A minibinder against a peptidase M15B domain

The target is a peptidase M15B domain-containing protein from Pseudomonadota, and the sequence used may cover only one of its domains. The binder is a 65-residue miniprotein with two helices and a C-terminal tail.

Target sequence: MSEFNLYKERIQKLHVSLGIPKEYLEHSKQLLCVEPTQLVSTEPDFYGRRQRLTPEAFDAWSNMKQSAINDGVTVFLISAFRDAQYQHDLIARKIGEGRSLEQILRVNAAPGFSEHHTGRAVDLGTHDCDALEEAFEQTDAFVWLKRNAKSFGFVMSYPRGNAAGFAYEPWHWCFESPATEKEI

Starting binder sequence: MTDKEIRKILRIIMKPIYIRIIAVERYLAKHGEDNKEAQEILKELEEEYDALEKVAKAYPPEPIN

Predicted complex (target, then binder):
């Protein structure tokens, strides 16, 4: 059985465990996010936690952060890699706290459907903004990212009206490989 | 109090301190970094901010997506 099919089977088991309908995996409008084979530790995030990224995403992030520093702009990690089991455990905890699955899935991607599973996505913050809030778009960090992030291979995955149907996430940026960055 | 409420209170306190740090840093860059009074103000502001930041580090946000 292919590694991809084994991954899909693991995701399906996690979905069943949470009460997510069996057909979710095949019918979701959101893209299945495959976990990487290699990860490296980053610098500590704002909270002192080491995060993980693919080697290529970490190099790109490190270059981007240094360029922001050179321009006098503060940007730091809030979060990065999360595996599918982590996503399951997060949702299970919220269910145990009495939240409905429907409400949880409006805020948290189902296991397998978080872009953070790829090891290429970062949630970014700056000193004058609450973490993971839309107010991030009003910061100098966001202005800098809008101007500069693409040159480092990062795109904002969830602009207003995004195809995945997620809420607007100005803090969420994802490294794309050079082969996927071709313009039409 | 919830962790979210604590984070909000911390940022209410920390944001004006951060803004003042940036203003003093800009002043020093423009008018010379050897101004003793401005350097003392900056040091005090940084000490206050650093103390609050240590507390803030205990309250990471809930993940989104």
């Amino acid at each position: 059985m292919s590694e991809f099919n084994l991954y899909k089977e693991r995701i399906q088991k996690l979905h069943v465990s949470l009460g997510i309908p069996k057909e979710y995996l095949e019918h979701s409008k959101q893209l299945l996010c495959v976990e990487p084979t290699q990860l490296v530790s980053t610098e500590p995030d704002f909270y002192g936690r080491r995060q993980r990224l693919t080697p290529e995403a970490f190099d790109a992030w490190s270059n981007m952060k240094q360029s922001a520093i050179n321009d006098g702009v503060t940007v730091f990690l809030i979060s990065a890699f999360r595996d599918a089991q982590y996503q399951h455990d997060l949702i299970a905890r919220k269910i145990g706290e009495g939240r409905s699955l429907e409400q949880i899935l409006r805020v948290n991607a189902a296991p397998g459907f978080s872009e953070h599973h790829t090891g290429r996505a970062v949630d970014l913050g700056t000193h004058d903004c609450d973490a993971l809030e839309e107010a991030f778009e009003q910061t100098d960090a966001f202005v800098w990212l809008k101007r500069n992030a693409k040159s480092f291979g990062f795109v904002m995955s969830y602009p207003r009206g995004n195809a995945a149907g997620f809420a607007y996430e100005p803090w969420h940026w994802c490294f794309e490989s050079p082969a996927t960055e071709k313009e039409i | 109090m919830t962790d979210k409420e604590i984070r909000k209170i911390l940022r209410i306190i920390m944001k004006p301190i951060y803004i003042r740090i940036i203003a003093v840093e800009r002043y020093l860059a423009k008018h010379g970094e050897d101004n003793k009074e401005a350097q003392e103000i900056l040091k005090e502001l940084e000490e206050e901010y650093d103390a609050l930041e240590k507390v803030a580090k205990a309250y990471p946000p809930e993940p989104i997506n």

The site considered here includes a target loop bearing Pro44, Phe46, Tyr47, Gly48, Arg49 and Arg50. It also takes in the helical residues Tyr86, Gln87, Leu90, Lys94, Glu97 and Val107, along with Arg82, Arg99, Asn108, Ala131, Leu132 and Trp171.

All structures and outcomes described here are computational predictions, not measured results. Each trial is compared with the baseline, the best design up to that point. The first baseline is the starting binder, which cannot be placed on the target with confidence.

Trial 1. Y59H with E62K ranks worse than the baseline. The substitutions put a smaller aromatic ring at the end of the binder's second helix and reverse a charge in its tail. Neither design has a dependable placement, so contacts cannot explain the difference. Both substitutions are dropped.

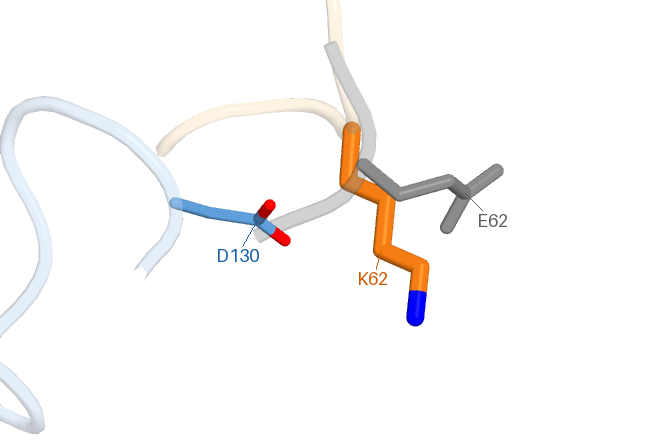
E62K near target Asp130, with the old binder laid onto the new pose; in the close-ups the old side chain is gray, the new one orange and target residues blue. Only one of the repeated predictions is pictured each time, with dashes for its possible hydrogen bonds; a bond that most other predictions lack is treated as absent in the text.

Trial 2. P60A with N65G is predicted to improve binding greatly. The binder now has a well-defined position, with its Ala60, at the start of the tail, resting against target Tyr47. The backbone of its terminal Gly65 hydrogen-bonds to target Arg82 and Gln87 and to the backbone of Val107. Removing a proline frees the backbone and glycine needs little room, so the tail may settle more easily against the target, although the two effects cannot be separated. Both substitutions enter the baseline.

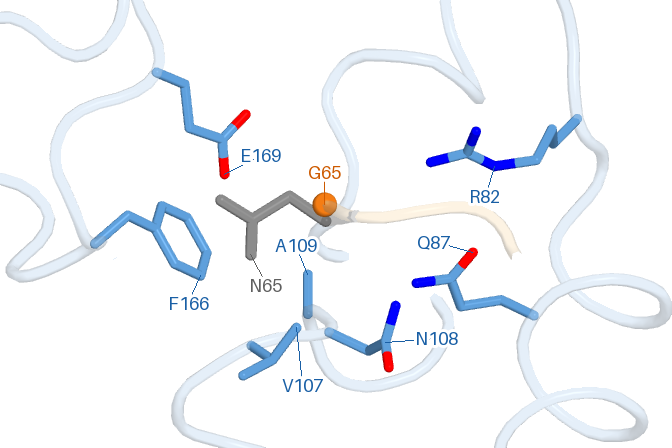
N65G with target Arg82, Gln87, Val107 and Asn108.

Trial 3. With Y18F and K57D, predicted affinity is higher. In the binder's first helix, Tyr18 lies against target Pro44, and Phe18 keeps that contact while adding one with Arg50. In the second helix, Lys57 only grazes target Arg49, whereas Asp57 packs against it and forms a salt bridge. Binder Pro61 also gains contact with target Ala131 and Leu132. Exchanging a like charge for an opposite one beside an arginine is a plausible source of the gain, but the ring may contribute too. Both are carried forward.

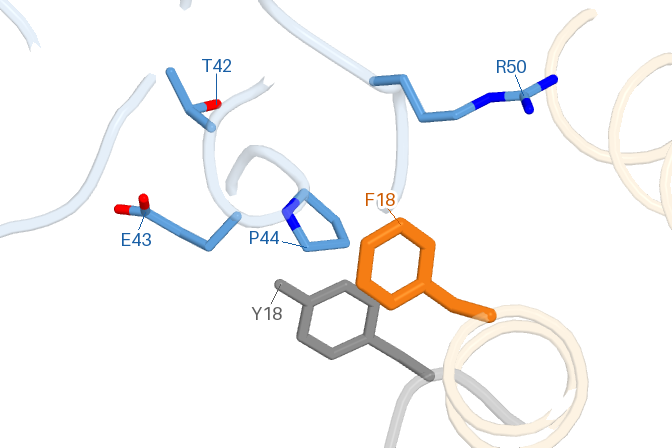
Y18F with target Thr42, Pro44 and Arg50.

Trial 4. R7M with E53W is computed to be strongly unfavorable. Met7, in the binder's first helix, touches target Tyr47 as Arg7 does. In the second helix, Trp53 keeps the contact with target Arg49 and the hydrogen bond to the Arg50 backbone, and reaches Tyr86, but loses the salt bridge and packing that Glu53 makes with Arg50. Elsewhere, binder Arg11 shifts its packing from target Phe46 to Tyr47, and binder Pro61 leaves target Leu132. The new contacts apparently do not make up for those lost, notably the charge pair. The baseline stands.

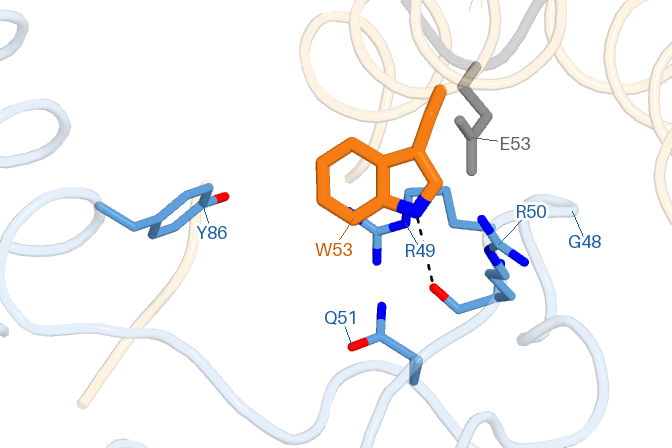
E53W with target Arg49, Arg50 and Tyr86.

Trial 5. R7K with A56D ranks far worse. In the baseline, binder Arg7 lies against target Tyr47, and Ala56 in the second helix just brushes Tyr47 and Arg49. The variant cannot be placed reliably, so its contacts are unknown. Lysine may be a poorer partner for the ring, or the spot at position 56 may not accept a polar group. Neither substitution is kept.

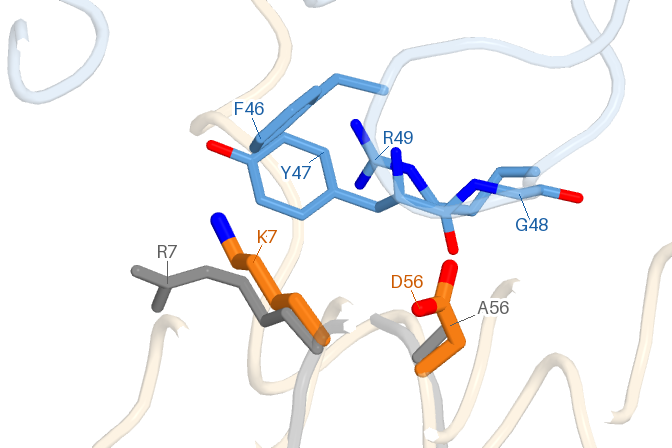
A56D and R7K beside target Phe46, Tyr47, Gly48 and Arg49, with the variant laid onto the earlier design's pose.

Trial 6. With R11Q and M14F, both in the binder's first helix, predicted affinity is much lower. Gln11 preserves the hydrogen bond from Arg11 to the backbone of target Phe46 but no longer packs against that residue. Phe14 covers target Gly48, as Met14 does. Binder Ala56 gains contact with target Arg49, while binder Phe18 and Glu53 stop packing against Arg50. A rigid ring over the glycine may disturb the fit along the loop, and the shorter glutamine may also cost contact. The pair is discarded.

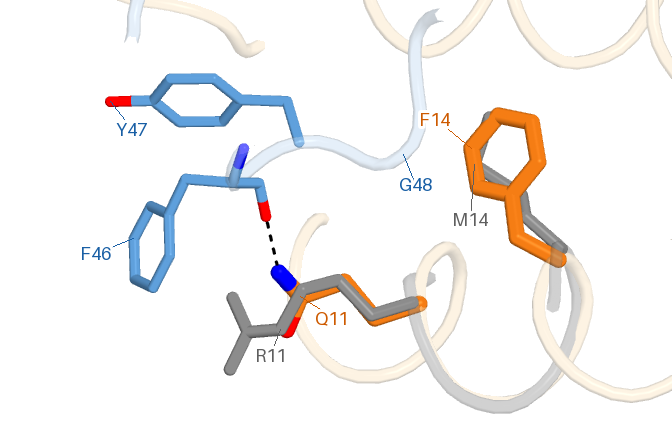
M14F and R11Q with target Phe46, Tyr47 and Gly48.

Trial 7. F18M with A56S is expected to hurt binding severely. Binder Met18 still touches target Pro44 and Arg50, while Ser56 loses alanine's light contact with Tyr47 and Arg49. The binder shifts on the target: its Arg7 leaves Tyr47, its Met14 leaves Gly48, and its Glu46 loses a salt bridge to Arg50. Binder Arg11, Lys15 and Ile19 find new contacts along the same loop, which evidently do not compensate. The baseline is unchanged.

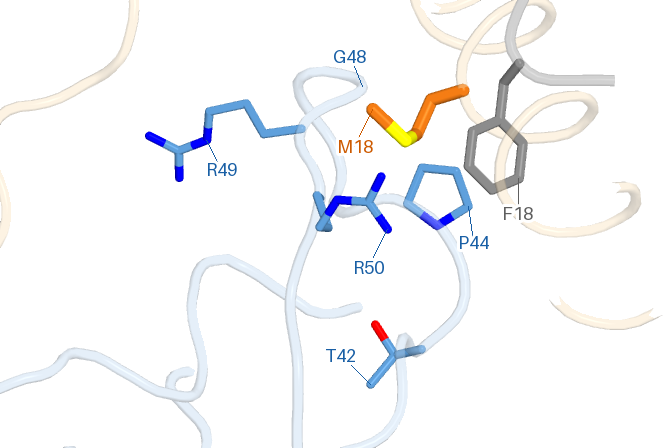
F18M with target Pro44, Gly48, Arg49 and Arg50.

Trial 8. F18M with D57N is predicted to impair binding. Binder Met18 again keeps the contacts of phenylalanine, and Asn57 stays against target Arg49 with a hydrogen bond in place of the salt bridge. Target Arg50 loses its salt bridge with binder Glu46 and its packing with Glu53. The Glu46 bridge disappears in both variants carrying Met18, which suggests that the ring helps hold Arg50 in place, though the lost charge at position 57 may matter as well. Neither substitution is retained.

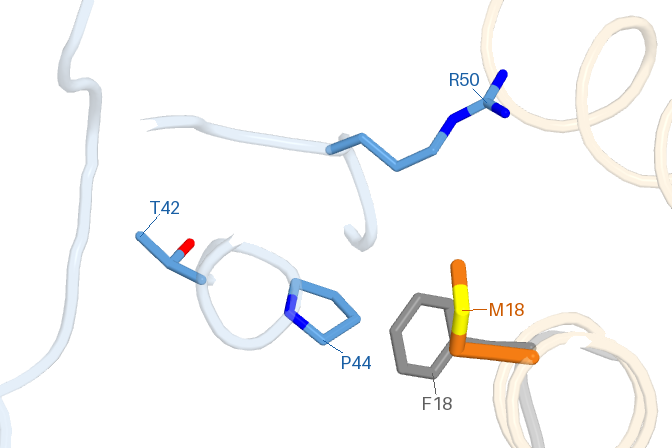
F18M with target Thr42, Pro44 and Arg50.

Trial 9. K15F with E46N ranks better. Lys15, in the binder's first helix, has no lasting contact with the target, whereas Phe15 packs against Pro44. In the second helix, Asn46 replaces the salt bridge from Glu46 to target Arg50 with a hydrogen bond. An aromatic ring suits the nonpolar face of a proline, and a neutral partner may suffice here because binder Asp50 and Glu53 also pair with that arginine. The individual contributions are unresolved, and both substitutions join the baseline.

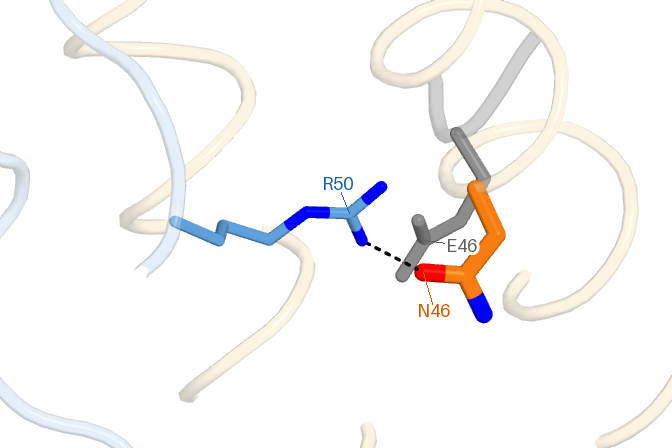
E46N with target Arg50.

Trial 10. R7P with E53T is computed to be unfavorable. Binder Pro7 hardly reaches target Tyr47, and proline also tends to disrupt a helix. Binder Thr53 still touches target Arg49 but loses both the salt bridge to Arg50 and the hydrogen bond to its backbone, presumably because it is short and uncharged. Either loss could explain the result, and the baseline stays as it is.

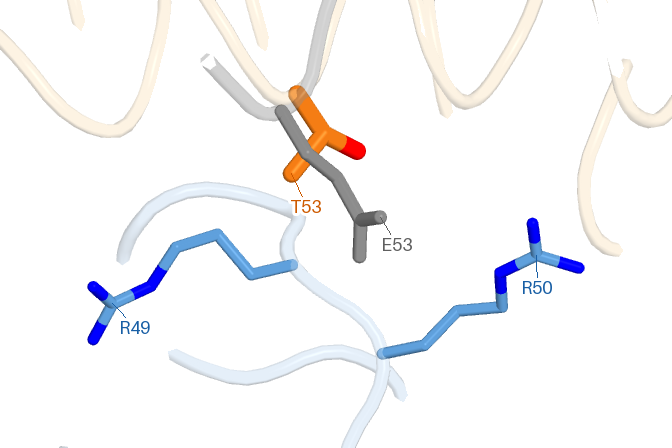
E53T with target Arg49 and Arg50.

Trial 11. P61M with E62N, both in the binder's tail, lowers predicted affinity sharply. Met61 keeps proline's contacts with target Tyr47 and Ala131 and adds a backbone hydrogen bond to Tyr47, but loses Leu132. Asn62 touches target Leu90 and Lys94 and hydrogen-bonds to Arg93. It escapes the like charge of Glu97, but gives up the salt bridges from Glu62 to Lys94 and Arg99. Although binder Asp57 gains contacts with target Arg49 and Tyr86, binder Ile64 and Gly65 lose their hydrogen bonds to Arg82, and Ile64 leaves Leu132. The proline and the charge pairs may together keep the tail seated. Both substitutions are dropped.

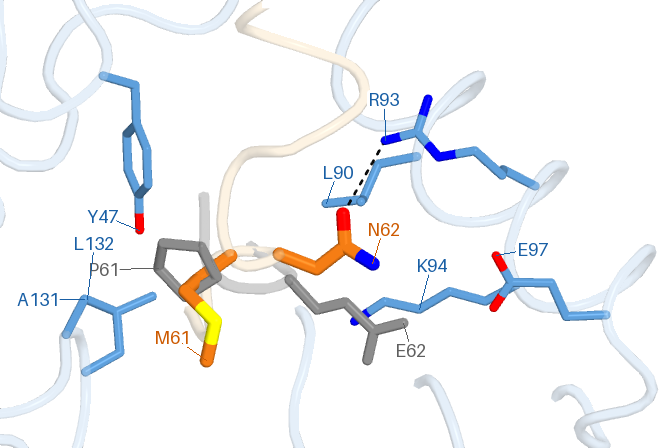
E62N and P61M with target Tyr47, Leu90, Arg93, Lys94, Glu97, Ala131 and Leu132.

Trial 12. E53K with D57E ranks much worse. Binder Lys53 abandons target Arg49 and Arg50 for Phe46, Gly48 and the backbone of Asp45. Binder Glu57 touches Arg49 but, despite keeping the negative charge, forms no salt bridge. The whole binder moves, so that its Lys4 and Arg7 pair with target Glu133 and Asp130, respectively, while its Arg11, Met14 and Phe18 lose contacts along the loop. Repulsion between Lys53 and the arginines is a likely cause, though it is not tested alone. The baseline is retained.

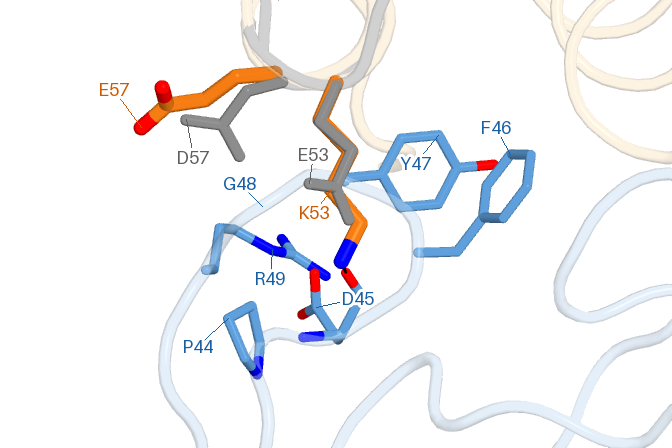
E53K and D57E with target Asp45, Phe46, Gly48 and Arg49, with the old binder laid onto the new pose.

Trial 13. R7L with I64M leaves predicted affinity about the same. Binder Leu7 packs against target Tyr47 as arginine does. In the tail, Met64 reproduces the contacts of Ile64 with target Val107, Leu132 and Trp171, along with its backbone hydrogen bond to Arg82. Binder Ala56 gains contact with Tyr47. Both positions seem to tolerate these nonpolar replacements, unless opposing effects cancel. With no clear gain, the baseline keeps Arg7 and Ile64.

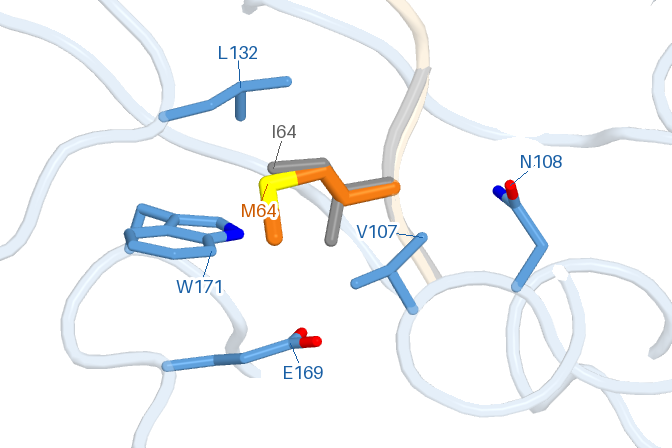
I64M with target Val107, Leu132 and Trp171.

Trial 14. E53K with P63S is expected to hurt greatly. In the baseline, binder Glu53 engages target Arg49 and Arg50, while Pro63 rests on target Leu90 and hydrogen-bonds through its backbone to Asn108. The variant has no trustworthy placement. Lysine again puts a positive charge at a position facing arginines, and serine may leave the tail more flexible and less able to cover the leucine. Neither is adopted.

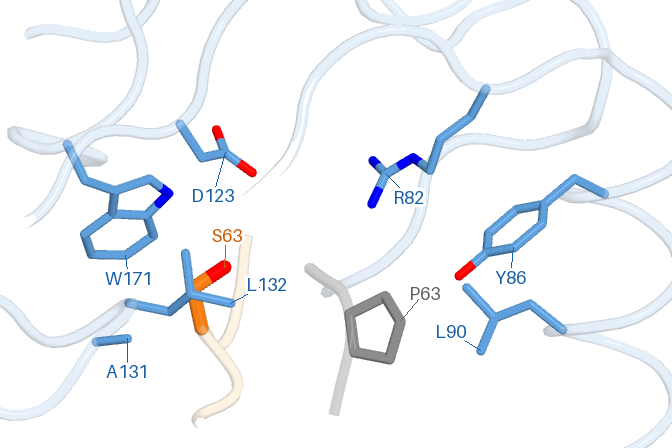
P63S with target Arg82, Tyr86, Leu90 and Leu132, with the variant laid onto the earlier design's pose.

Trial 15. R7Y with A60V is predicted to impair binding severely. Binder Arg7 and Ala60 both lie against target Tyr47 in the baseline, and with the substitutions the prediction no longer settles on a binding position. An added ring or a branched side chain may crowd that tyrosine, but there are no contacts to confirm this. The baseline stands.

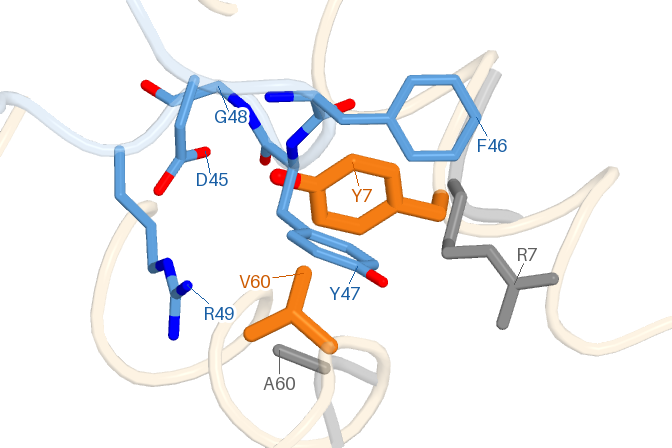
R7Y and A60V with target Phe46, Tyr47 and Gly48, with the variant laid onto the earlier design's pose.

The best design overall is that of trial 9, which carries K15F, Y18F, E46N, K57D, P60A and N65G. It ranks far better than the starting binder and has a confidently predicted interface.

Final binder sequence: MTDKEIRKILRIIMFPIFIRIIAVERYLAKHGEDNKEAQEILKELNEEYDALEKVADAYAPEPIG

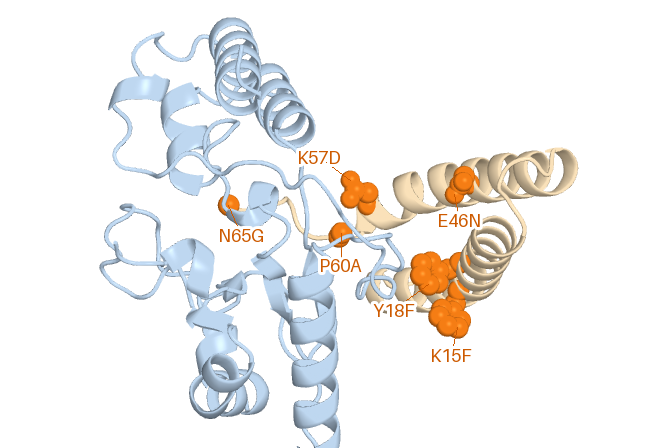
The whole final complex, with the target in pale blue, the binder in pale orange and the side chains that differ from the start as orange spheres.

The predictions favor a binder that clasps the target loop from Pro44 to Arg50 with its helices and anchors its tail near Arg82. Because every trial changes two residues, preferences at single positions remain inferences. On the binder's first helix, phenylalanines at 15 and 18 cover target Pro44, Met14 lies over Gly48, and Arg11 engages Phe46. Position 7 packs against target Tyr47, for which arginine or leucine appears adequate. On the second helix, the favored partners for target Arg49 and Arg50 are the acidic Asp50, Glu53 and Asp57, supported by Asn46 and by Tyr49, which also hydrogen-bonds to the Gly48 backbone.

In the binder's tail, the predictions favor a small Ala60 beside target Tyr47, prolines at 61 and 63, and an acidic Glu62 facing target Lys94 and Arg99. Isoleucine or methionine at 64 fits against target Val107, Leu132 and Trp171, and a terminal glycine offers its backbone to Arg82, Gln87 and Val107. The changes to avoid, judging from the variants that rank worse, are removing or reversing the negative charge at binder positions 53 and 62, replacing Asp57, Phe18 or the remaining tail prolines, putting a polar side chain at 56, and adding bulk at 14 or 60.